# Fitting a nanobody to an MmcQ/YjbR family protein

The surface this nanobody covers is made mostly of loops, with a little strand beside them. It offers aromatic rings to lean against, backbone groups for hydrogen bonds and a few charged side chains. It belongs to our target, an MmcQ/YjbR family DNA-binding protein. All structures and binding effects here are computed, not measured.

Target sequence: MTLFDRKTFDRVLGEWPGVRFVDQWDSHVAKVGDKVFAVLGEREDWRLVVKCSEESFEILTSLEGIAQAPYFAKRKWISIGDHSPLEQEELEHYVRRSYELVAAGLTKKLRGELGIVIDNAPRL

Starting nanobody: QVQLVESGGGLVQVGGSLRLSCVVSGSISGMYLMGWYRQAPGKRREMVADIDFLGDTNYAGSVKGRFTISRDNAKKTSYLQMNNVKPEDTGVYYCRLNIRGDYWGQGTQVTVSS

Modelled complex:
Amino acid sequence: MTLFDRKTFDRVLGEWPGVRFVDQWDSHVAKVGDKVFAVLGEREDWRLVVKCSEESFEILTSLEGIAQAPYFAKRKWISIGDHSPLEQEELEHYVRRSYELVAAGLTKKLRGELGIVIDNAPRL
Amino acid sequence: QVQLVESGGGLVQVGGSLRLSCVVSGSISGMYLMGWYRQAPGKRREMVADIDFLGDTNYAGSVKGRFTISRDNAKKTSYLQMNNVKPEDTGVYYCRLNIRGDYWGQGTQVTVSS
Repeated sequence: MTLFDRKTFDRVLGEWPGVRFVDQWDSHVAKVGDKVFAVLGEREDWRLVVKCSEESFEILTSLEGIAQAPYFAKRKWISIGDHSPLEQEELEHYVRRSYELVAAGLTKKLRGELGIVIDNAPRL
Repeated sequence: QVQLVESGGGLVQVGGSLRLSCVVSGSISGMYLMGWYRQAPGKRREMVADIDFLGDTNYAGSVKGRFTISRDNAKKTSYLQMNNVKPEDTGVYYCRLNIRGDYWGQGTQVTVSS
């Protein structure tokens, strides 16, 4: 029903160009190209880990059930627990943003080969 | 039952190089952070470098550009390549593993001599 469910996670994210899934690090991992953009931690707490903008990081980590993701060296990864106040539409938004942020870091050639079209304009 | 075994410490001349290794013994899997910290006599332990499961790194400003951390996940090993060492790099170097908590090695001495 939600993105914390593997079947829903795969169905929603799998429609986006260049997305593939692999079980790695005892987690279900979504990648665009060879880069991680989302992690589904089914075994322990139904955590959803995504990359976010600096602005979103500050806002979201102030909410109950959302924190900087453990074990990531860079701070702009967050863990979203299933008890957080985010609704399904918001979860899909932030996972989509993570995909866009990570995909923007791929080369133009690779994005073209994968069929990825994203807006590279600076974000406020 | 998780243990960290450091190696590679010793005496090195100013401007020289040294490579530290840390091997995780025991069964670990999943996401974990590996790192190196150091402590000089009379000072607090400080972070030197860390590396996550994606290969992203952080460095203390005092070592950036001179030290490189890397990891080999198949061997459950992290490496700290220390180049252009300075007297202030002298200290005990501790391996850190963060996997649902912190694990620390016993430390390996690095002594930079002129």

Numbering runs sequentially along each chain and follows no antibody scheme. Every replacement is in the binder, within its three binding loops, CDR1 to CDR3.

## Trial 1: p.Asn98Arg

The binder's Asn98, in CDR3, rests against the target's Tyr71. Does p.Asn98Arg disrupt association with the target?

Prediction: No, association is promoted.

Arginine keeps that contact, and binder Met31 gains one with target Phe72. The longer, positively charged side chain may suit the tyrosine ring better. Arg98 is carried forward.

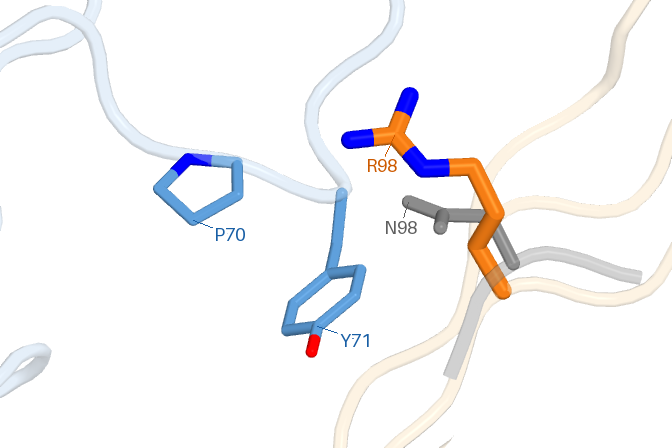
The p.Asn98Arg site beside target Pro70 and Tyr71, with the old side chain gray, the new one orange and target residues blue. Dashes in these pictures mark polar contacts in a single prediction; the text goes by what most predictions agree on, which may be fewer bonds.

## Trial 2: p.Met31Phe

In CDR1, Met31 nestles among the target's Trp25, Tyr71 and Phe72. Would p.Met31Phe strengthen the binder's grip?

Prediction: No, it weakens the grip greatly.

Phenylalanine reaches target Ser27, Val39 and Trp46 but leaves Phe72. Binder Phe53 and Leu54 lose target Tyr71 and Trp25, respectively, suggesting that the rigid ring crowds its neighbors. Met31 stays.

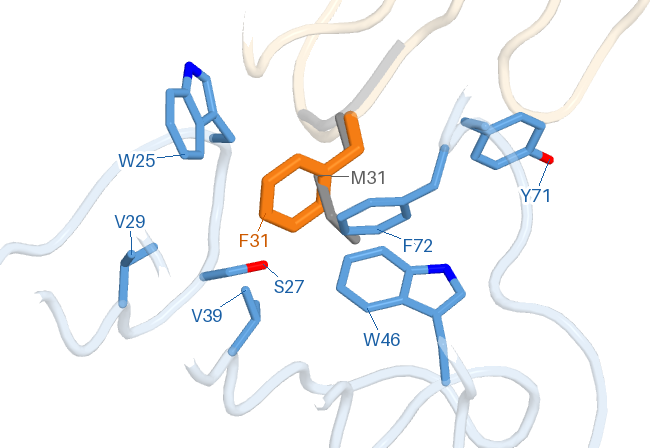
The p.Met31Phe site among target Trp25, Trp46, Tyr71 and Phe72.

## Trial 3: p.Arg100Leu

CDR3's Arg100 sits near another positive charge, the target's Arg43. What happens to binding with p.Arg100Leu?

Prediction: It gets much weaker.

Leucine meets target Glu44, but binder Ser29 loses its hydrogen bond to target Asp26, and binder Arg98 leaves target Tyr71. These losses may outweigh any relief from repulsion in this design.

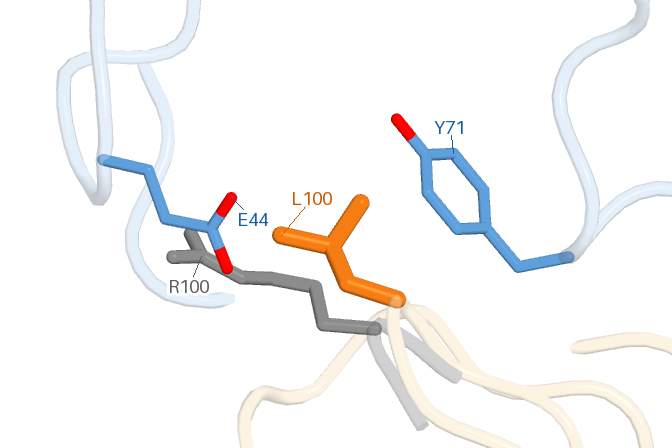
The p.Arg100Leu site near target Glu44 and Tyr71, with the old binder overlaid on the new pose.

## Trial 4: p.Gly30Ser/p.Met31Phe/p.Asn58Asp

Binder Gly30 grazes target Trp25 and Asp26, its neighbor Met31 sits among the aromatic rings, and CDR2's Asn58 touches target Ala73. True or false: compared with the best design so far, p.Gly30Ser/p.Met31Phe/p.Asn58Asp changes binding very little.

Prediction: False; binding deteriorates sharply.

Neither new CDR1 residue holds a steady contact, Asp58 only brushes target Ala73, and binder Ser29 loses its hydrogen bond. No single replacement can be blamed.

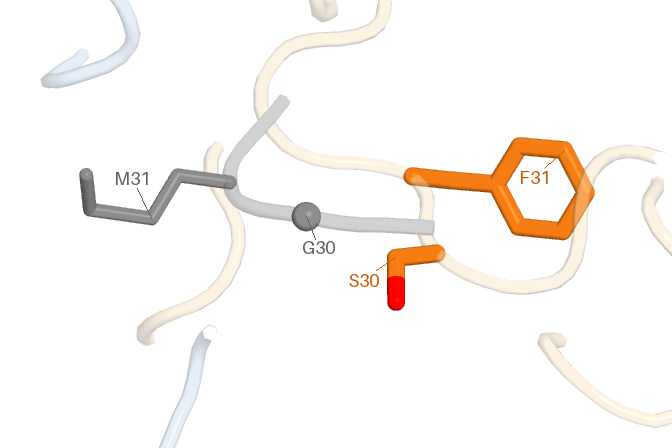
A close-up of p.Gly30Ser and p.Met31Phe.

## Trial 5: p.Leu54Phe

CDR2's Leu54 fits against target Trp25, Val36 and Phe72. Does p.Leu54Phe disrupt association?

Prediction: Yes, severely.

The ring contacts target Val36, Val39, Val49 and Trp77, but the binder shifts. Its Met31 loses target Trp25 and Tyr71, and its Leu33 loses target Ala73. The extra bulk seems to fit only at the expense of packing elsewhere.

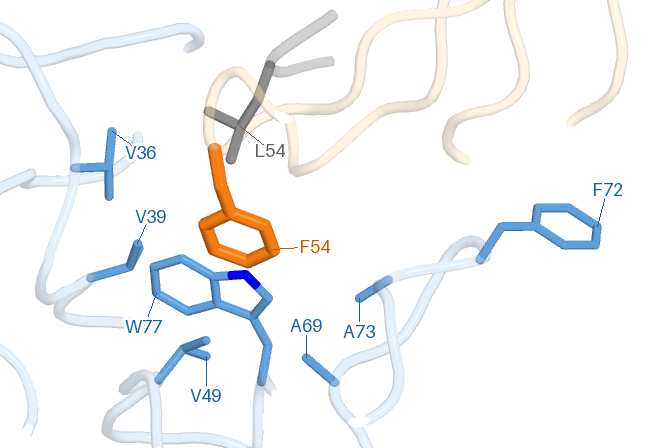
The p.Leu54Phe site with target Val36, Val39, Val49 and Trp77.

## Trial 6: p.Met31Leu/p.Phe53Val/p.Arg100Phe

Binder Met31 and CDR2's Phe53 both touch target Trp25, Tyr71 and Phe72, while binder Arg100 lies near target Arg43. Would p.Met31Leu/p.Phe53Val/p.Arg100Phe strengthen the grip?

Prediction: No, the grip is far weaker.

Leu31 keeps methionine's partners and Phe100 finds target Trp46, Pro70 and Tyr71, but the smaller Val53 retains only Trp25. Binder Ser29 and Arg98 also lose contacts. These losses may outweigh the gains, though the replacements' effects cannot be separated.

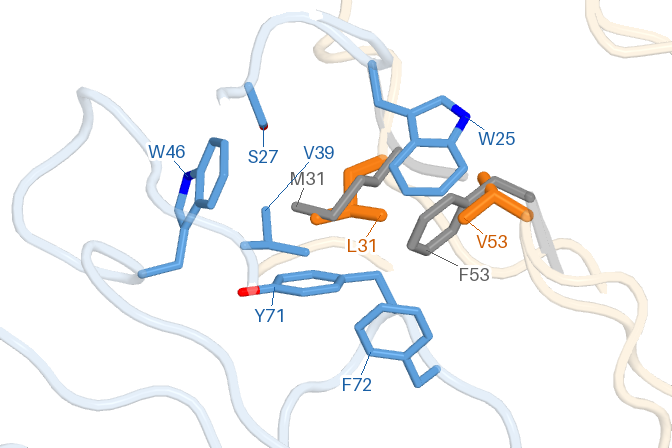
The p.Met31Leu and p.Phe53Val sites with target Trp25, Tyr71 and Phe72.

## Trial 7: p.Gly30Asn/p.Tyr32Thr/p.Asp52Leu

CDR1's Gly30 and Tyr32 only skim the target. CDR2's Asp52 lies against target Phe72 and Ala73, hydrogen bonding to the latter's backbone. What happens with p.Gly30Asn/p.Tyr32Thr/p.Asp52Leu?

Prediction: Binding gets much weaker.

No reliable bound arrangement emerges. Leucine's side chain cannot make aspartate's hydrogen bond, which is one possible cause among several.

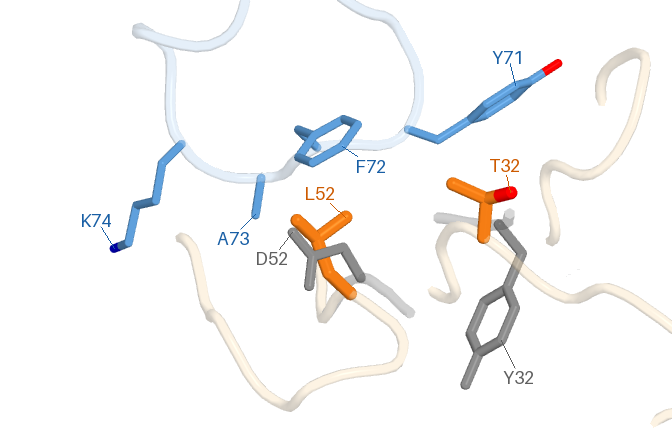
The p.Tyr32Thr and p.Asp52Leu sites, overlaid on the earlier pose, near target Tyr71, Phe72 and Ala73.

## Trial 8: p.Asp52Asn

Here binder Asp52, bonded to target Ala73, becomes its neutral look-alike. True or false: p.Asp52Asn changes binding very little.

Prediction: False; binding deteriorates greatly.

Asparagine keeps target Phe72 but loses Ala73, and the binder shifts, its Met31 leaving target Trp25 and Tyr71. Exchanging a hydrogen-bond-accepting oxygen for a donor group may spoil the match to the backbone.

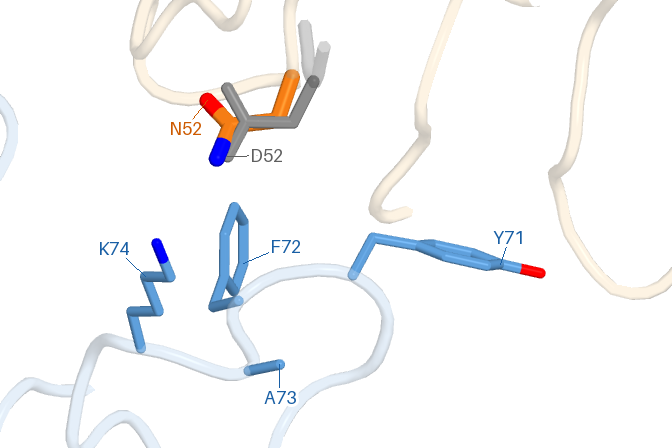
The p.Asp52Asn site beside target Phe72, Ala73 and Lys74.

## Trial 9: p.Asp52Trp

Binder Asp52, next to target Phe72 and Ala73, now becomes a large aromatic residue. Does p.Asp52Trp disrupt association?

Prediction: Yes, badly.

The binder cannot be placed with confidence. Tryptophan and asparagine differ widely in size, but both remove the carboxylate, suggesting that this group matters.

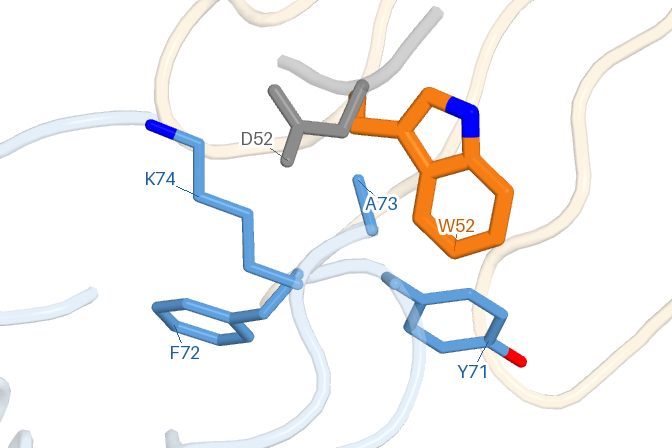
The p.Asp52Trp site beside target Tyr71, Phe72 and Ala73.

## Trial 10: p.Gly30Lys

Binder Gly30 lightly touches target Trp25 and the acidic Asp26. Would p.Gly30Lys strengthen the grip?

Prediction: No, it weakens the grip drastically.

With no trustworthy pose, contacts cannot explain this. CDR1 may need glycine's small size or backbone freedom more than a charge partner for the target.

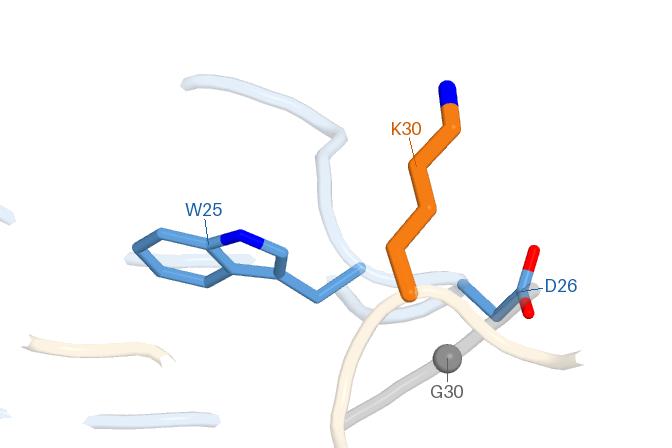
The p.Gly30Lys site near target Trp25 and Asp26.

## Trial 11: p.Met31Phe/p.Phe53Met/p.Ile99Tyr

Binder Met31 and Phe53 share target Trp25, Tyr71 and Phe72, while CDR3's Ile99 hydrogen bonds through its backbone to that same tyrosine. What happens with p.Met31Phe/p.Phe53Met/p.Ile99Tyr?

Prediction: Binding improves.

Phe31 holds all three rings and adds target Trp46. Met53 touches only Trp25, Tyr99 leans on Tyr71, and binder Leu54 gains target Trp77.

Phe31 fares poorly in trials 2 and 4, where Phe53 is present, so a flexible methionine may make room for it. Tyr99 could also contribute, and the credit belongs to the set. All three join Arg98 in the best design so far.

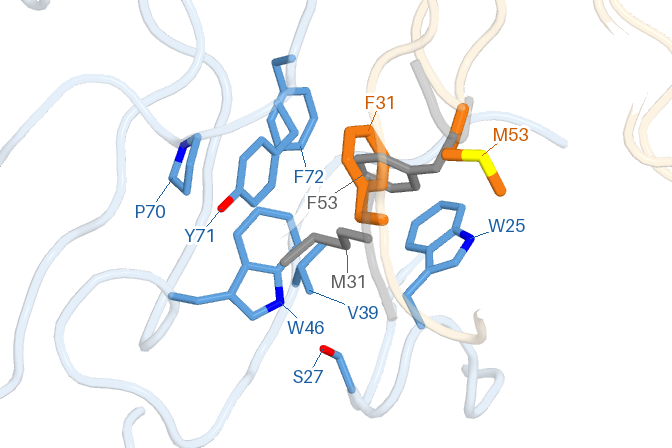
The p.Met31Phe and p.Phe53Met sites among target Trp25, Trp46, Tyr71 and Phe72.

## Trial 12: p.Gly30Tyr/p.Leu33Val/p.Arg100Asp

In CDR1, Gly30 skims target Trp25 and Asp26, and Leu33 contacts target Tyr71 and Ala73. Binder Arg100 meets target Arg43 and Tyr71. True or false: p.Gly30Tyr/p.Leu33Val/p.Arg100Asp changes binding very little.

Prediction: False; binding deteriorates steeply.

No dependable pose is found. Aspartate could in principle attract the target's arginine, but losing glycine or shortening leucine may cost more.

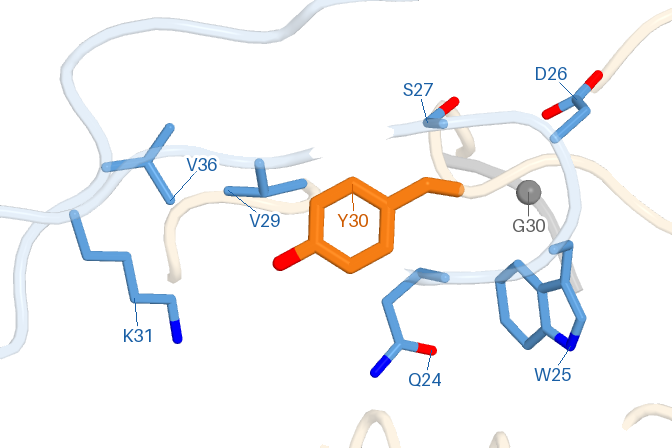
The p.Gly30Tyr site near target Gln24, Trp25 and Asp26.

## Trial 13: p.Leu54Trp

Binder Leu54 now touches target Trp25, Val36, Phe72 and Trp77. Does p.Leu54Trp disrupt association?

Prediction: Yes, strongly.

Tryptophan trades target Trp77 for target Val29, while binder Phe31 leaves target Phe72 for Ser27 and Val39. As in trial 5, a ring here appears to disturb the packing of binder position 31.

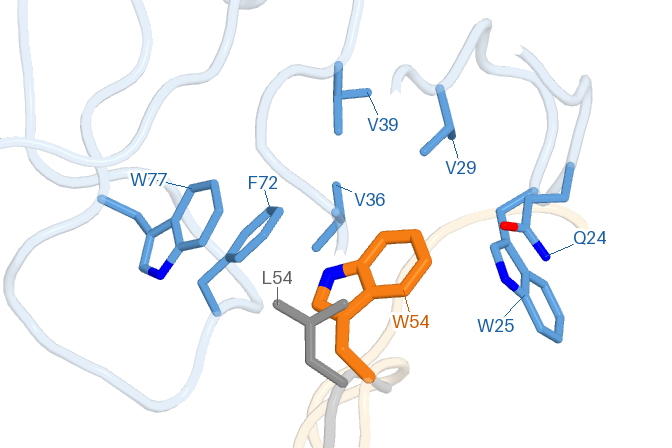
The p.Leu54Trp site with target Trp25, Val29, Val36, Phe72 and Trp77.

## Trial 14: p.Tyr32Leu

Binder Tyr32 makes only glancing contact with target Tyr71. Would p.Tyr32Leu strengthen the grip?

Prediction: No, the grip is much weaker.

The binder's placement becomes uncertain, which so slight a contact does not explain. The tyrosine may help hold CDR1 in shape.

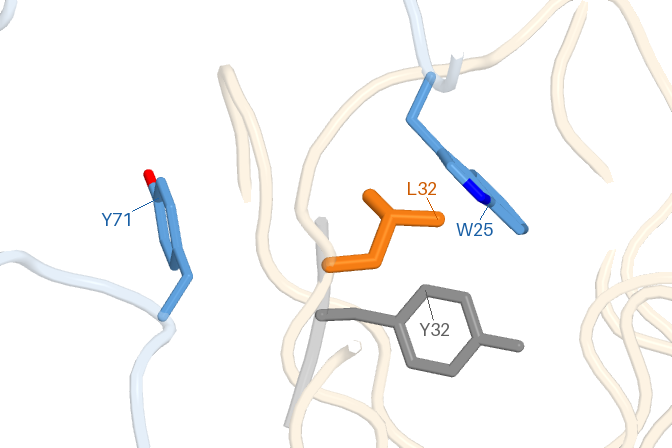
The p.Tyr32Leu site near target Trp25 and Tyr71.

## Trial 15: p.Phe31Arg

Binder Phe31 sits among target Trp25, Trp46, Tyr71 and Phe72. What happens if we go with p.Phe31Arg?

Prediction: Binding gets far weaker.

Arginine keeps all these partners except Trp46. It can lie against aromatic rings, but tucking its charge into this hydrophobic cluster is probably costly.

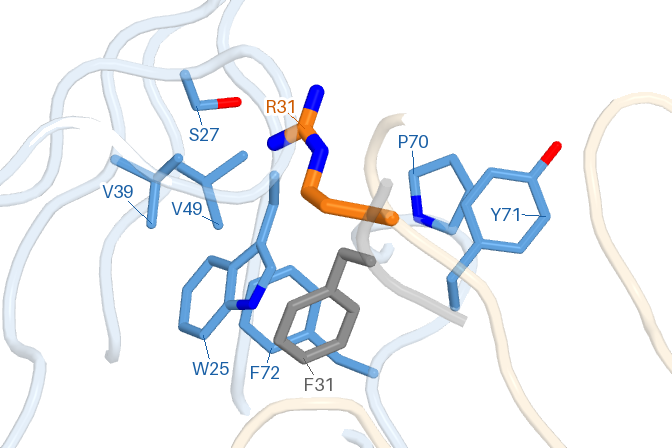
The p.Phe31Arg site among target Trp25, Tyr71 and Phe72.

## Trial 16: p.Arg100Leu

Binder Arg100 presses against the like-charged target Arg43, and its backbone hydrogen bonds to target Tyr71. True or false: compared with the best design so far, p.Arg100Leu changes binding very little.

Prediction: False; binding improves.

Leucine keeps both contacts, presumably without the repulsion. Unlike in trial 3, nothing is lost elsewhere, perhaps because the replacements from trial 11 steady the interface. Leu100 is kept.

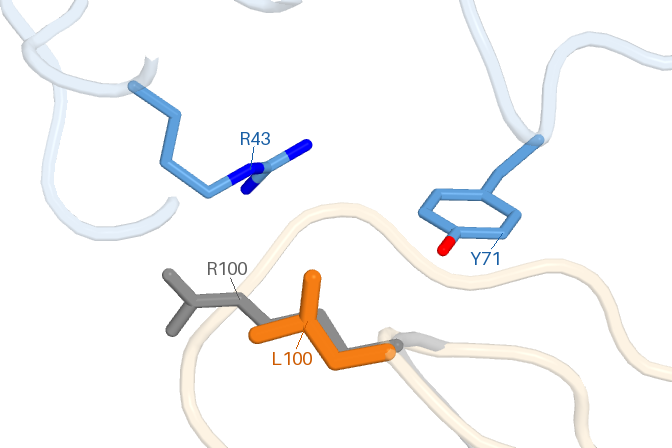
The p.Arg100Leu site beside target Arg43 and Tyr71.

## The resulting design

The overall best carries p.Met31Phe/p.Phe53Met/p.Asn98Arg/p.Ile99Tyr/p.Arg100Leu. Its interface is confidently modelled, and it is predicted to bind far better than the starting nanobody.

Final sequence: QVQLVESGGGLVQVGGSLRLSCVVSGSISGFYLMGWYRQAPGKRREMVADIDMLGDTNYAGSVKGRFTISRDNAKKTSYLQMNNVKPEDTGVYYCRLRYLGDYWGQGTQVTVSS

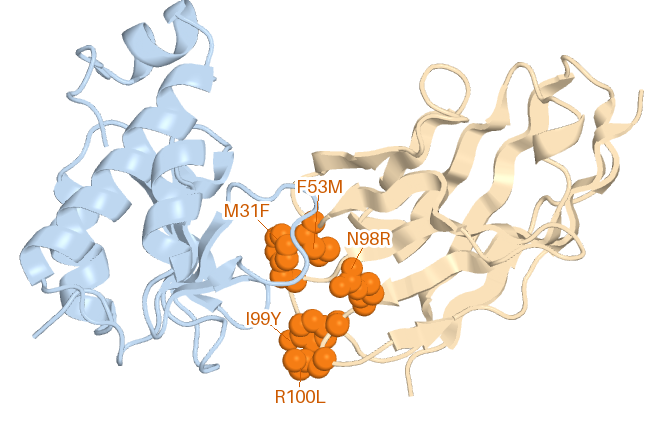
The whole final complex, with the target pale blue, the binder pale orange and side chains that differ from the start as orange spheres.

## What this target wants

The predictions favor hydrophobic side chains fitted to the target's Trp25, Trp46, Tyr71 and Phe72. On the binder, that means phenylalanine at 31, accompanied by Met53 and Tyr99, and leucine rather than a ring at 54. Arginine at 98 suits target Tyr71. Uncharged leucine at 100 is favored beside target Arg43, but only in the design that already has Phe31, Met53 and Tyr99.

They also favor keeping the polar anchors: binder Asp52 on the backbone of target Ala73, binder Ser29 on target Asp26, and binder Thr57 and Asn58 on target Lys74. They argue against arginine at binder position 31, against replacing Asp52 even with asparagine, and against treating the binder's Gly30 and Tyr32 as expendable because they make so little contact.